Student: The target is a DHHA1 domain-containing protein from Actinomycetes: GRPAAVALAGISSDTGKPVIFVAVNGPAQDSGIKAGDLVRSASVILGGGGGGKPDFAQGGGQDARKIGEALRAVEQQVRSQQVSEA

The starting binder is an antibody Fv, numbered sequentially along each chain: VH: QVQLVQSGAEVKKPGSSVKVSCKASGGSFSIYIISWVRQAPGQGLEWMGGILPGFGKTNYAQKFQGRVTITADESTSTAYMELSSLRSEDTAVYYCARTDGPSGGFASLGKLALAIWGQGTTVTVSS VL: QSALTQPASVSASPGQSITISCTGTSSDVGNILFVSWYQQHPGKAPKLLIFDVSKRPSGVSHRFSGSKSGNTASLTISGLQAEDEADYYCSSILTPLNFVFGTGTKVTVL

Predicted complex (target, then binder):
Amino acid sequence: GRPAAVALAGISSDTGKPVIFVAVNGPAQDSGIKAGDLVRSASVILGGGGGGKPDFAQGGGQDARKIGEALRAVEQQVRSQQVSEA
Amino acid sequence: QVQLVQSGAEVKKPGSSVKVSCKASGGSFSIYIISWVRQAPGQGLEWMGGILPGFGKTNYAQKFQGRVTITADESTSTAYMELSSLRSEDTAVYYCARTDGPSGGFASLGKLALAIWGQGTTVTVSS
Amino acid sequence: QSALTQPASVSASPGQSITISCTGTSSDVGNILFVSWYQQHPGKAPKLLIFDVSKRPSGVSHRFSGSKSGNTASLTISGLQAEDEADYYCSSILTPLNFVFGTGTKVTVL
Repeated sequence: GRPAAVALAGISSDTGKPVIFVAVNGPAQDSGIKAGDLVRSASVILGGGGGGKPDFAQGGGQDARKIGEALRAVEQQVRSQQVSEA
Repeated sequence: QVQLVQSGAEVKKPGSSVKVSCKASGGSFSIYIISWVRQAPGQGLEWMGGILPGFGKTNYAQKFQGRVTITADESTSTAYMELSSLRSEDTAVYYCARTDGPSGGFASLGKLALAIWGQGTTVTVSS
Repeated sequence: QSALTQPASVSASPGQSITISCTGTSSDVGNILFVSWYQQHPGKAPKLLIFDVSKRPSGVSHRFSGSKSGNTASLTISGLQAEDEADYYCSSILTPLNFVFGTGTKVTVL
């Protein structure tokens, strides 16, 4: 299929702090998009850290108000890498 | 408008396996999590595992690790749950359920609740 | 292996309000991310009532409300009606591919 990514973020009900998960399919990985890289970038925006495998990763931070910004950054990064590959 | 339609009831002998299907209609399949939940007679709901179909990502509840396999076929928009080494205590109704997340795959985790449920599949394990 | 603890049963007369608790009590549920609530009538599949702690899906009565304090979530049913007699389950999403259900509460309308 086509390159695709999924990013899911929210606020931990226990801590009130943001968490983020990213999954990336095979075609997206073949074009150089890695879930760990996306999560690391998003977690910096959230004020924290994260990482994982090329297909699935998680992270988080301190500032839940930044979740929208972090999700948009992941989306933009995915789209820019897809355009570079075309 | 999204519906999940499950395969029909099964009667199985101890030691055998069962494979239940869950066909999704209406909308995208690959970016929504499908979970399997069972309910033994007179008992509560028990999460068995789930899959993110287009991404080949699965996870299973510890209780079922090693006996359950969850798969998906994107071409038919169908998820499957196979439970092996059946015992009488596996007699239950098995449900598939899906999140109603936003389009495009970028969503708050709070939207991962199981919004859409299949009708259930009764599996009876008896000798 | 983990479950969220709920009272086994709650009963009240029509018109009264009830509250059902849902408590995480083990290390597996100590990082509860999000809470949802489900209603199940006998012989039917569960129906989503509340997601993300306190939000109602379209079509769910305002008589159902959710809240959370610490590691305890609550579902409140106000103006209790006969049709509310059912089993109720809380659930927590631990990660996108990891869910846990509560033990369930049978609501009886007297």

Where do they meet?

Tutor: Heavy CDR-H3 runs along a target strand, making backbone hydrogen bonds to A7 and A9, while heavy F106 reaches target E75 on a helix. Heavy F55 covers target A4 to V6 and A23 to N25. The light chain meets target L8, F21 and G10 to D14. Every structure and binding effect here is a computational prediction, not a measurement.

Student: Judge heavy A107G: does binding drop?

Tutor: No, it is predicted to climb sharply, making this the running best. Glycine keeps the backbone bonds to target A7 and A9. Heavy P102 gains target L8, and heavy F106 adds target A5 and V74, although heavy S108 loses its bond to target A9 and light F34 leaves target I11. Removing the methyl may let the loop settle more snugly.

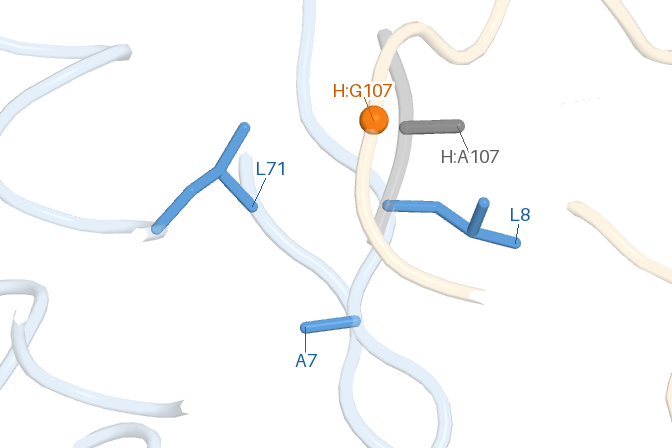
Heavy A107G beside target A7, L8 and L71, with the old side chain gray, the new one orange and target residues blue. The close-ups each come from a single predicted structure, whose polar contacts are dashed; the description keeps to bonds found in a majority of the models.

Student: Is heavy F55L + heavy F106T worth pursuing?

Tutor: No, it is predicted to bind far worse. Both rings lay against largely nonpolar target surfaces, and without them no reliable pose emerges. Smaller side chains probably cover too little, but this mutant cannot apportion the blame.

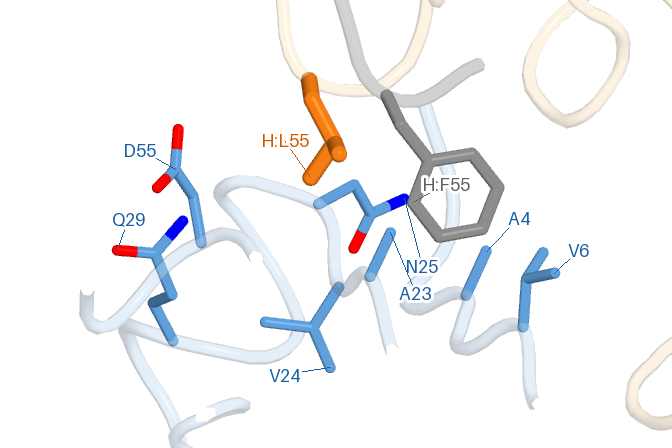
Heavy F55L with target A4, V6 and A23 to N25.

Student: Predict the consequence of heavy F55Y.

Tutor: Probably much weaker engagement. Tyrosine touches the same target residues as phenylalanine, so the contacts don't explain it. Perhaps the hydroxyl is crowded or lacks a partner.

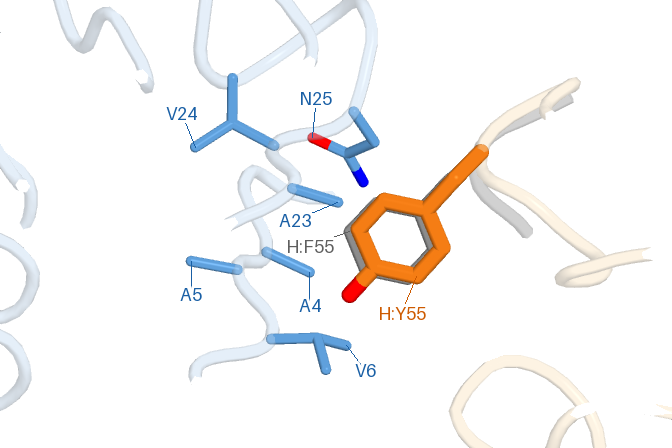
Heavy F55Y with target A4 to V6 and A23 to N25.

Student: How does binding shift, if at all, with light G30R?

Tutor: It shifts upward in the prediction, and the edit is kept. Glycine only grazed target D14, whereas arginine bonds through its backbone to target S13. Light L33 trades target F21 for I11, and light K68 leaves target S13. No salt bridge appears, so the benefit may come from repositioning CDR-L1.

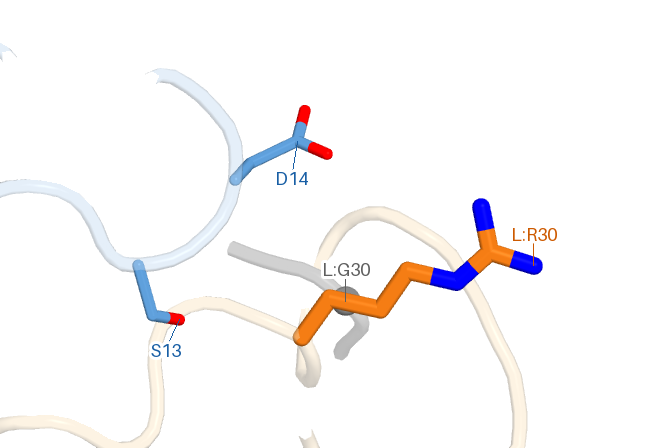
Light G30R near target S13 and D14, with the old binder laid onto the new pose.

Student: Is heavy L109V + light P96Q a poorer binder than the running best?

Tutor: Yes, far poorer by prediction, with no dependable pose. Both original residues rested against target L8 and F21, and heavy L109 also bonded to the backbone of target A9. Shortening one and making the other polar plausibly spoils a shared hydrophobic cluster.

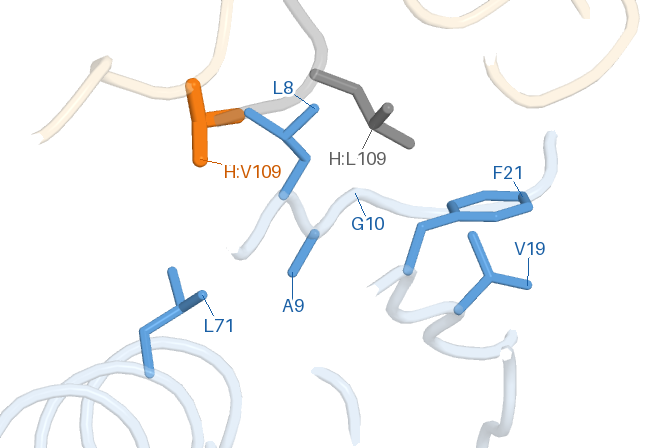
Heavy L109V near target L8, A9 and F21, with the mutant laid onto the earlier pose.

Student: Is heavy I31G + heavy K57R harmful or helpful?

Tutor: Very harmful, the prediction suggests. Glycine gives up isoleucine's contact with target V6. Arginine stays against target F56 and adds a salt bridge to target D55, while light P96 loses target L8. The lost nonpolar packing may outweigh the new charge pair, though neither edit is isolated.

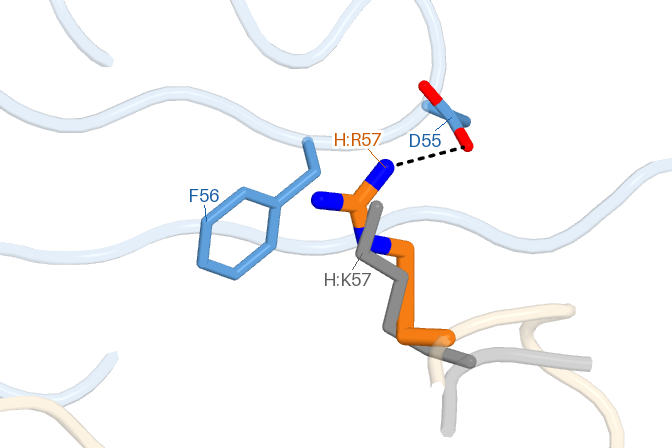
Heavy K57R with target D55 and F56.

Student: Does binding drop with heavy S108R?

Tutor: Yes, a drop is predicted. Serine only skimmed target L8 and A9. Arginine reaches target I67, but light L33 loses target I11. A long, charged side chain may be an awkward neighbor for that hydrophobic residue.

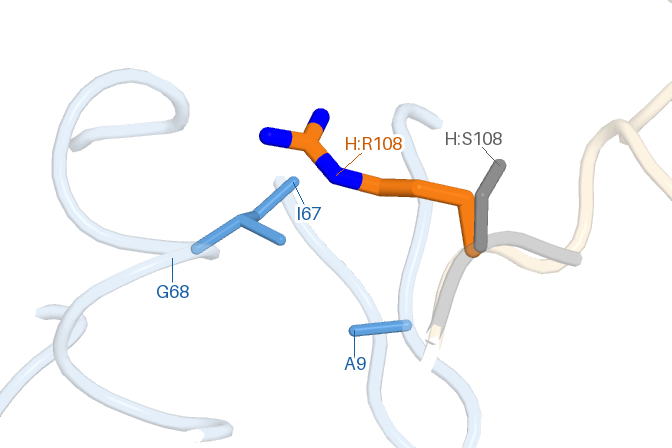
Heavy S108R with target A9, I67 and G68.

Student: Is heavy F106V + light F34Y worth pursuing?

Tutor: No, it is expected to bind worse. Heavy F106 spanned target A5, A7, V74, E75 and V78, whereas valine reaches only L71 and E75. Light F34 had no stable contact, but tyrosine meets target G10 and I11 and bonds to the I11 backbone. The two edits may pull in opposite directions.

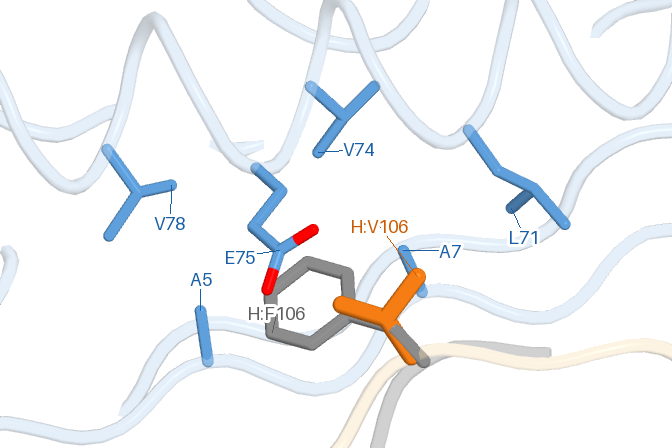
Heavy F106V with target A5, A7, L71, V74, E75 and V78.

Student: What do you predict for heavy F106V alone?

Tutor: Probably much weaker engagement, and no trustworthy pose emerges. Valine seems too short to bridge the target's strand and helix as the ring does. The comparison also suggests that light F34Y cushioned the previous mutant.

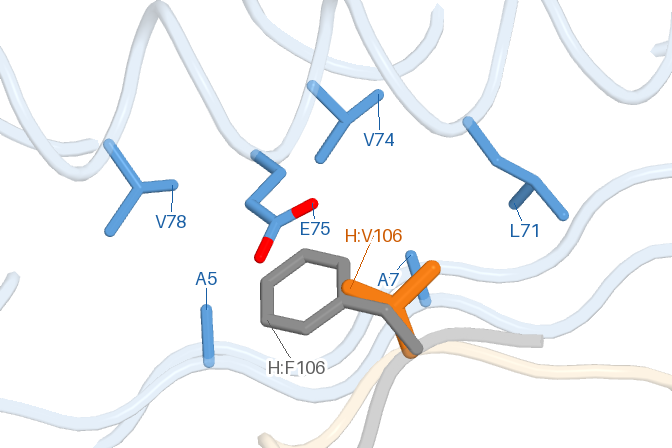
Heavy F106V with target A5, A7 and helix residues L71, V74, E75 and V78.

Student: Can you tell me how binding shifts with heavy K57R + light F34Y?

Tutor: Upward, by prediction, and both edits join the running best. Arginine lies against target F56 as lysine did, without a salt bridge. Tyrosine contacts target G10 and bonds to the I11 backbone, while heavy L109 loses target F21 and light L33 loses target S12. The new bond is a plausible source of the gain, but the edits share the credit.

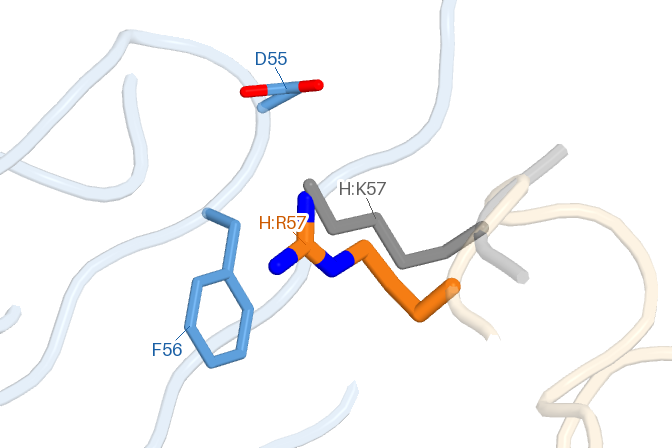
Heavy K57R beside target D55 and F56.

Student: Is heavy G54S a poorer binder than the running best?

Tutor: Yes, it is modelled as much poorer. Either residue only brushes target N25, but heavy I31 and L52 now lose target V6, and heavy L109 loses target L8. Glycine may permit a turn in CDR-H2 that serine strains.

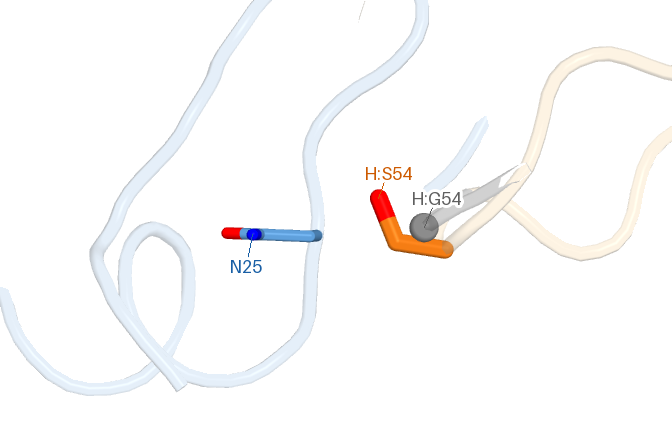
Heavy G54S near target N25.

Student: Is heavy L112P harmful or helpful?

Tutor: Strongly harmful, as predicted here. Leucine pressed against target L8, which proline hardly reaches. The binder shifts, gaining some contacts but losing those of heavy I31, F55 and P102 with target V6, A5 and L8, respectively. Proline probably both removes packing and distorts CDR-H3.

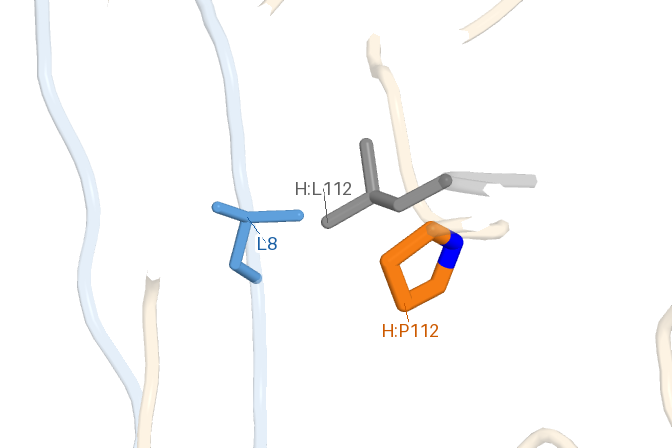
Heavy L112P near target L8, with the old binder laid onto the new pose.

Student: Judge heavy F106N: does binding drop?

Tutor: Yes, the computed drop is steep. Asparagine holds none of the ring's contacts with the target's strand and helix, and heavy L109 loses target L8. A small polar group seems ill suited to that mostly nonpolar surface.

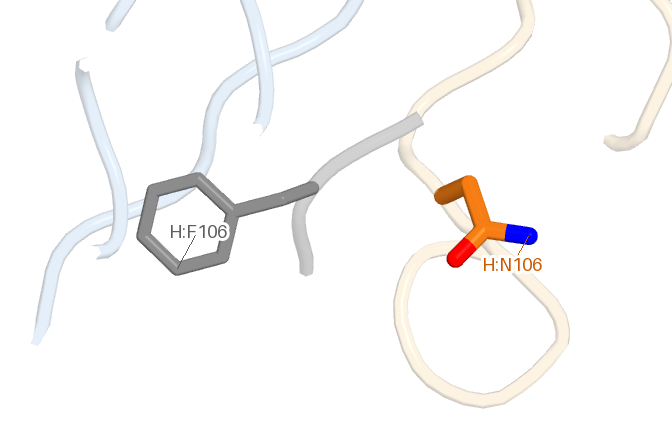
Heavy F106N, with the old binder laid onto the new pose and no target residue close enough to draw.

Student: Is light T95L worth pursuing?

Tutor: Not for binding, which is predicted to be about the same, so threonine stays. Both residues rest on target F21, and the extra hydrophobic bulk finds no new partner.

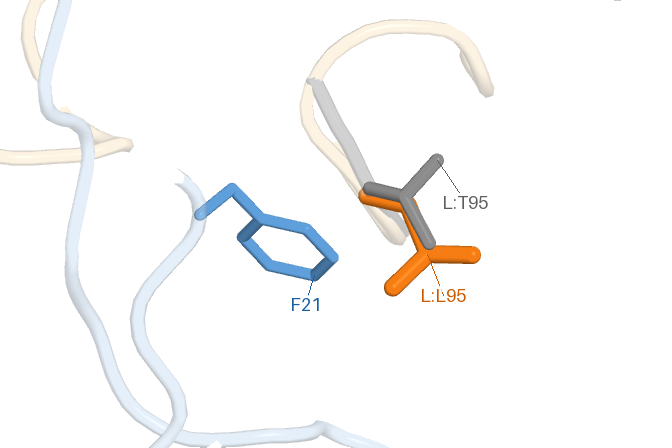
Light T95L with target F21.

Student: Predict the consequence of light Y34R.

Tutor: Probably far weaker engagement. Arginine keeps a bond to the target I11 backbone but loses the packing on G10. Heavy R57 gains a salt bridge to target D55 and heavy L109 regains target F21, without rescuing it. The hydrogen bond alone seems insufficient, and a flat ring may suit the exposed glycine better than a flexible, charged chain.

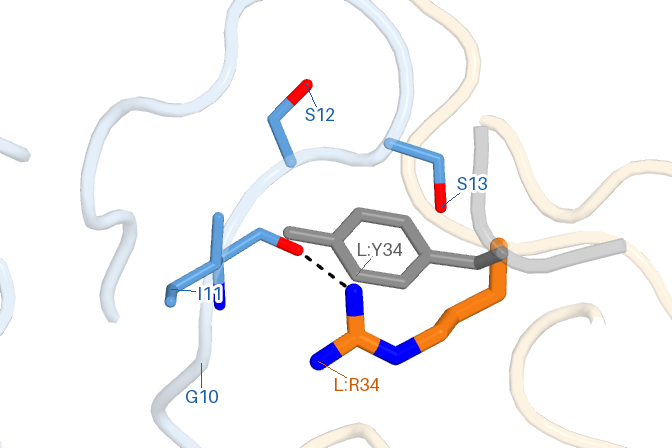
Light Y34R near target G10 to S13, with the old binder laid onto the new pose.

Student: How does binding shift with heavy F55Q + light N31I?

Tutor: It shifts far downward in the prediction, leaving no credible pose. Glutamine replaces the ring over the target's V6 and A23 patch, and isoleucine replaces a polar neighbor of target S13. The first fits the earlier sensitivity of heavy F55, but either could contribute.

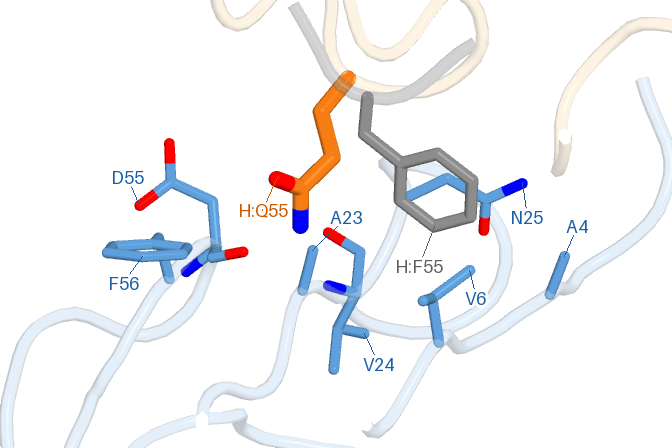
Heavy F55Q near target A4, V6 and A23 to N25, with the mutant laid onto the earlier pose.

Student: Is light Y34G a poorer binder than the running best?

Tutor: Yes, it is predicted to be poorer. Glycine loses both the packing on target G10 and the bond to I11, and light L33 leaves target I11 and S13, despite some gains elsewhere. The setback is smaller than with arginine, suggesting that a charge here costs more than a gap.

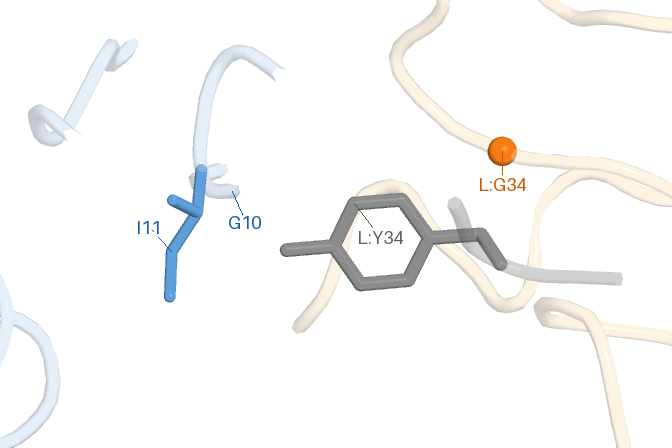
Light Y34G with target G10 and I11.

Student: Is heavy F55K + heavy L109G harmful or helpful?

Tutor: Very harmful, going by the prediction. The binder adopts a different pose, with lysine merely grazing target G26 and Q29. Glycine only skims target A7 and L8, without leucine's backbone bond to A9. Two hydrophobic anchors go at once, so their effects can't be separated.

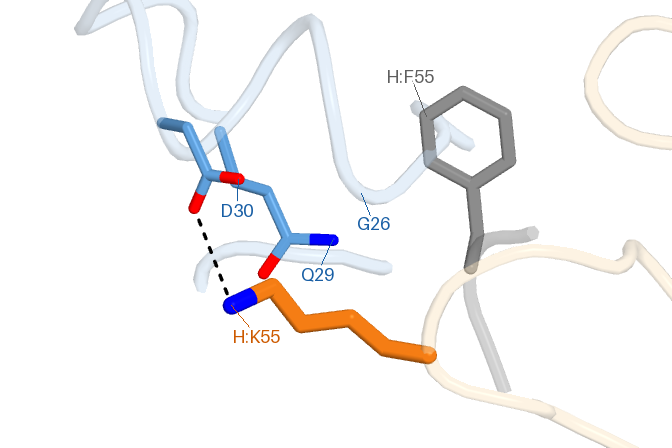
Heavy F55K near target G26, Q29 and D30, with the old binder laid onto the new pose.

Student: Which design is best overall?

Tutor: It carries heavy A107G + heavy K57R + light G30R + light F34Y, and is predicted to bind far better than the start, with a confidently modelled interface: VH: QVQLVQSGAEVKKPGSSVKVSCKASGGSFSIYIISWVRQAPGQGLEWMGGILPGFGRTNYAQKFQGRVTITADESTSTAYMELSSLRSEDTAVYYCARTDGPSGGFGSLGKLALAIWGQGTTVTVSS VL: QSALTQPASVSASPGQSITISCTGTSSDVRNILYVSWYQQHPGKAPKLLIFDVSKRPSGVSHRFSGSKSGNTASLTISGLQAEDEADYYCSSILTPLNFVFGTGTKVTVL

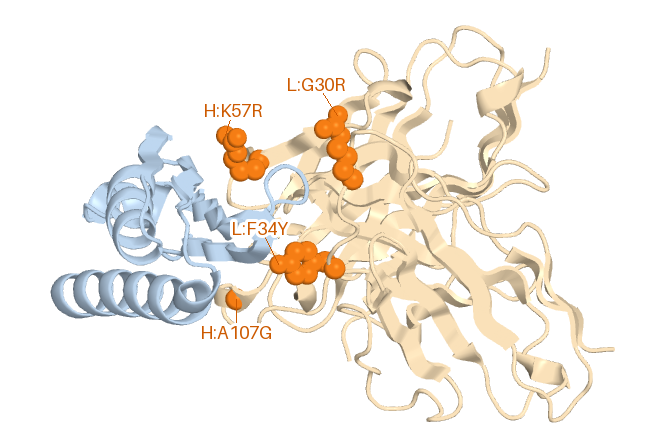
The final complex, with the target pale blue, the binder pale orange and the changed side chains as orange spheres.

Student: So what does this target want from a binder?

Tutor: The predictions favor a CDR-H3 that pairs its backbone with target A7 and A9, with glycine at heavy 107. They favor phenylalanine at heavy 55, over the V6 and A23 patch, and at heavy 106, between strand and helix. Around target V6, L8 and F21, they support keeping nonpolar heavy I31, L109 and L112 and light P96, though only L112 is changed alone. On the light chain, they favor tyrosine at 34, against target G10 and I11, and arginine at 30, while 95 accepts threonine or leucine. Arginine at heavy 57 fits, but its own benefit is unproven.

They disfavor shrinking either heavy phenylalanine or making it polar, even by a hydroxyl at 55. They also argue against serine at heavy 54, proline at heavy 112, and arginine at heavy 108 or light 34. A salt bridge to target D55 does not appear to make up for lost packing.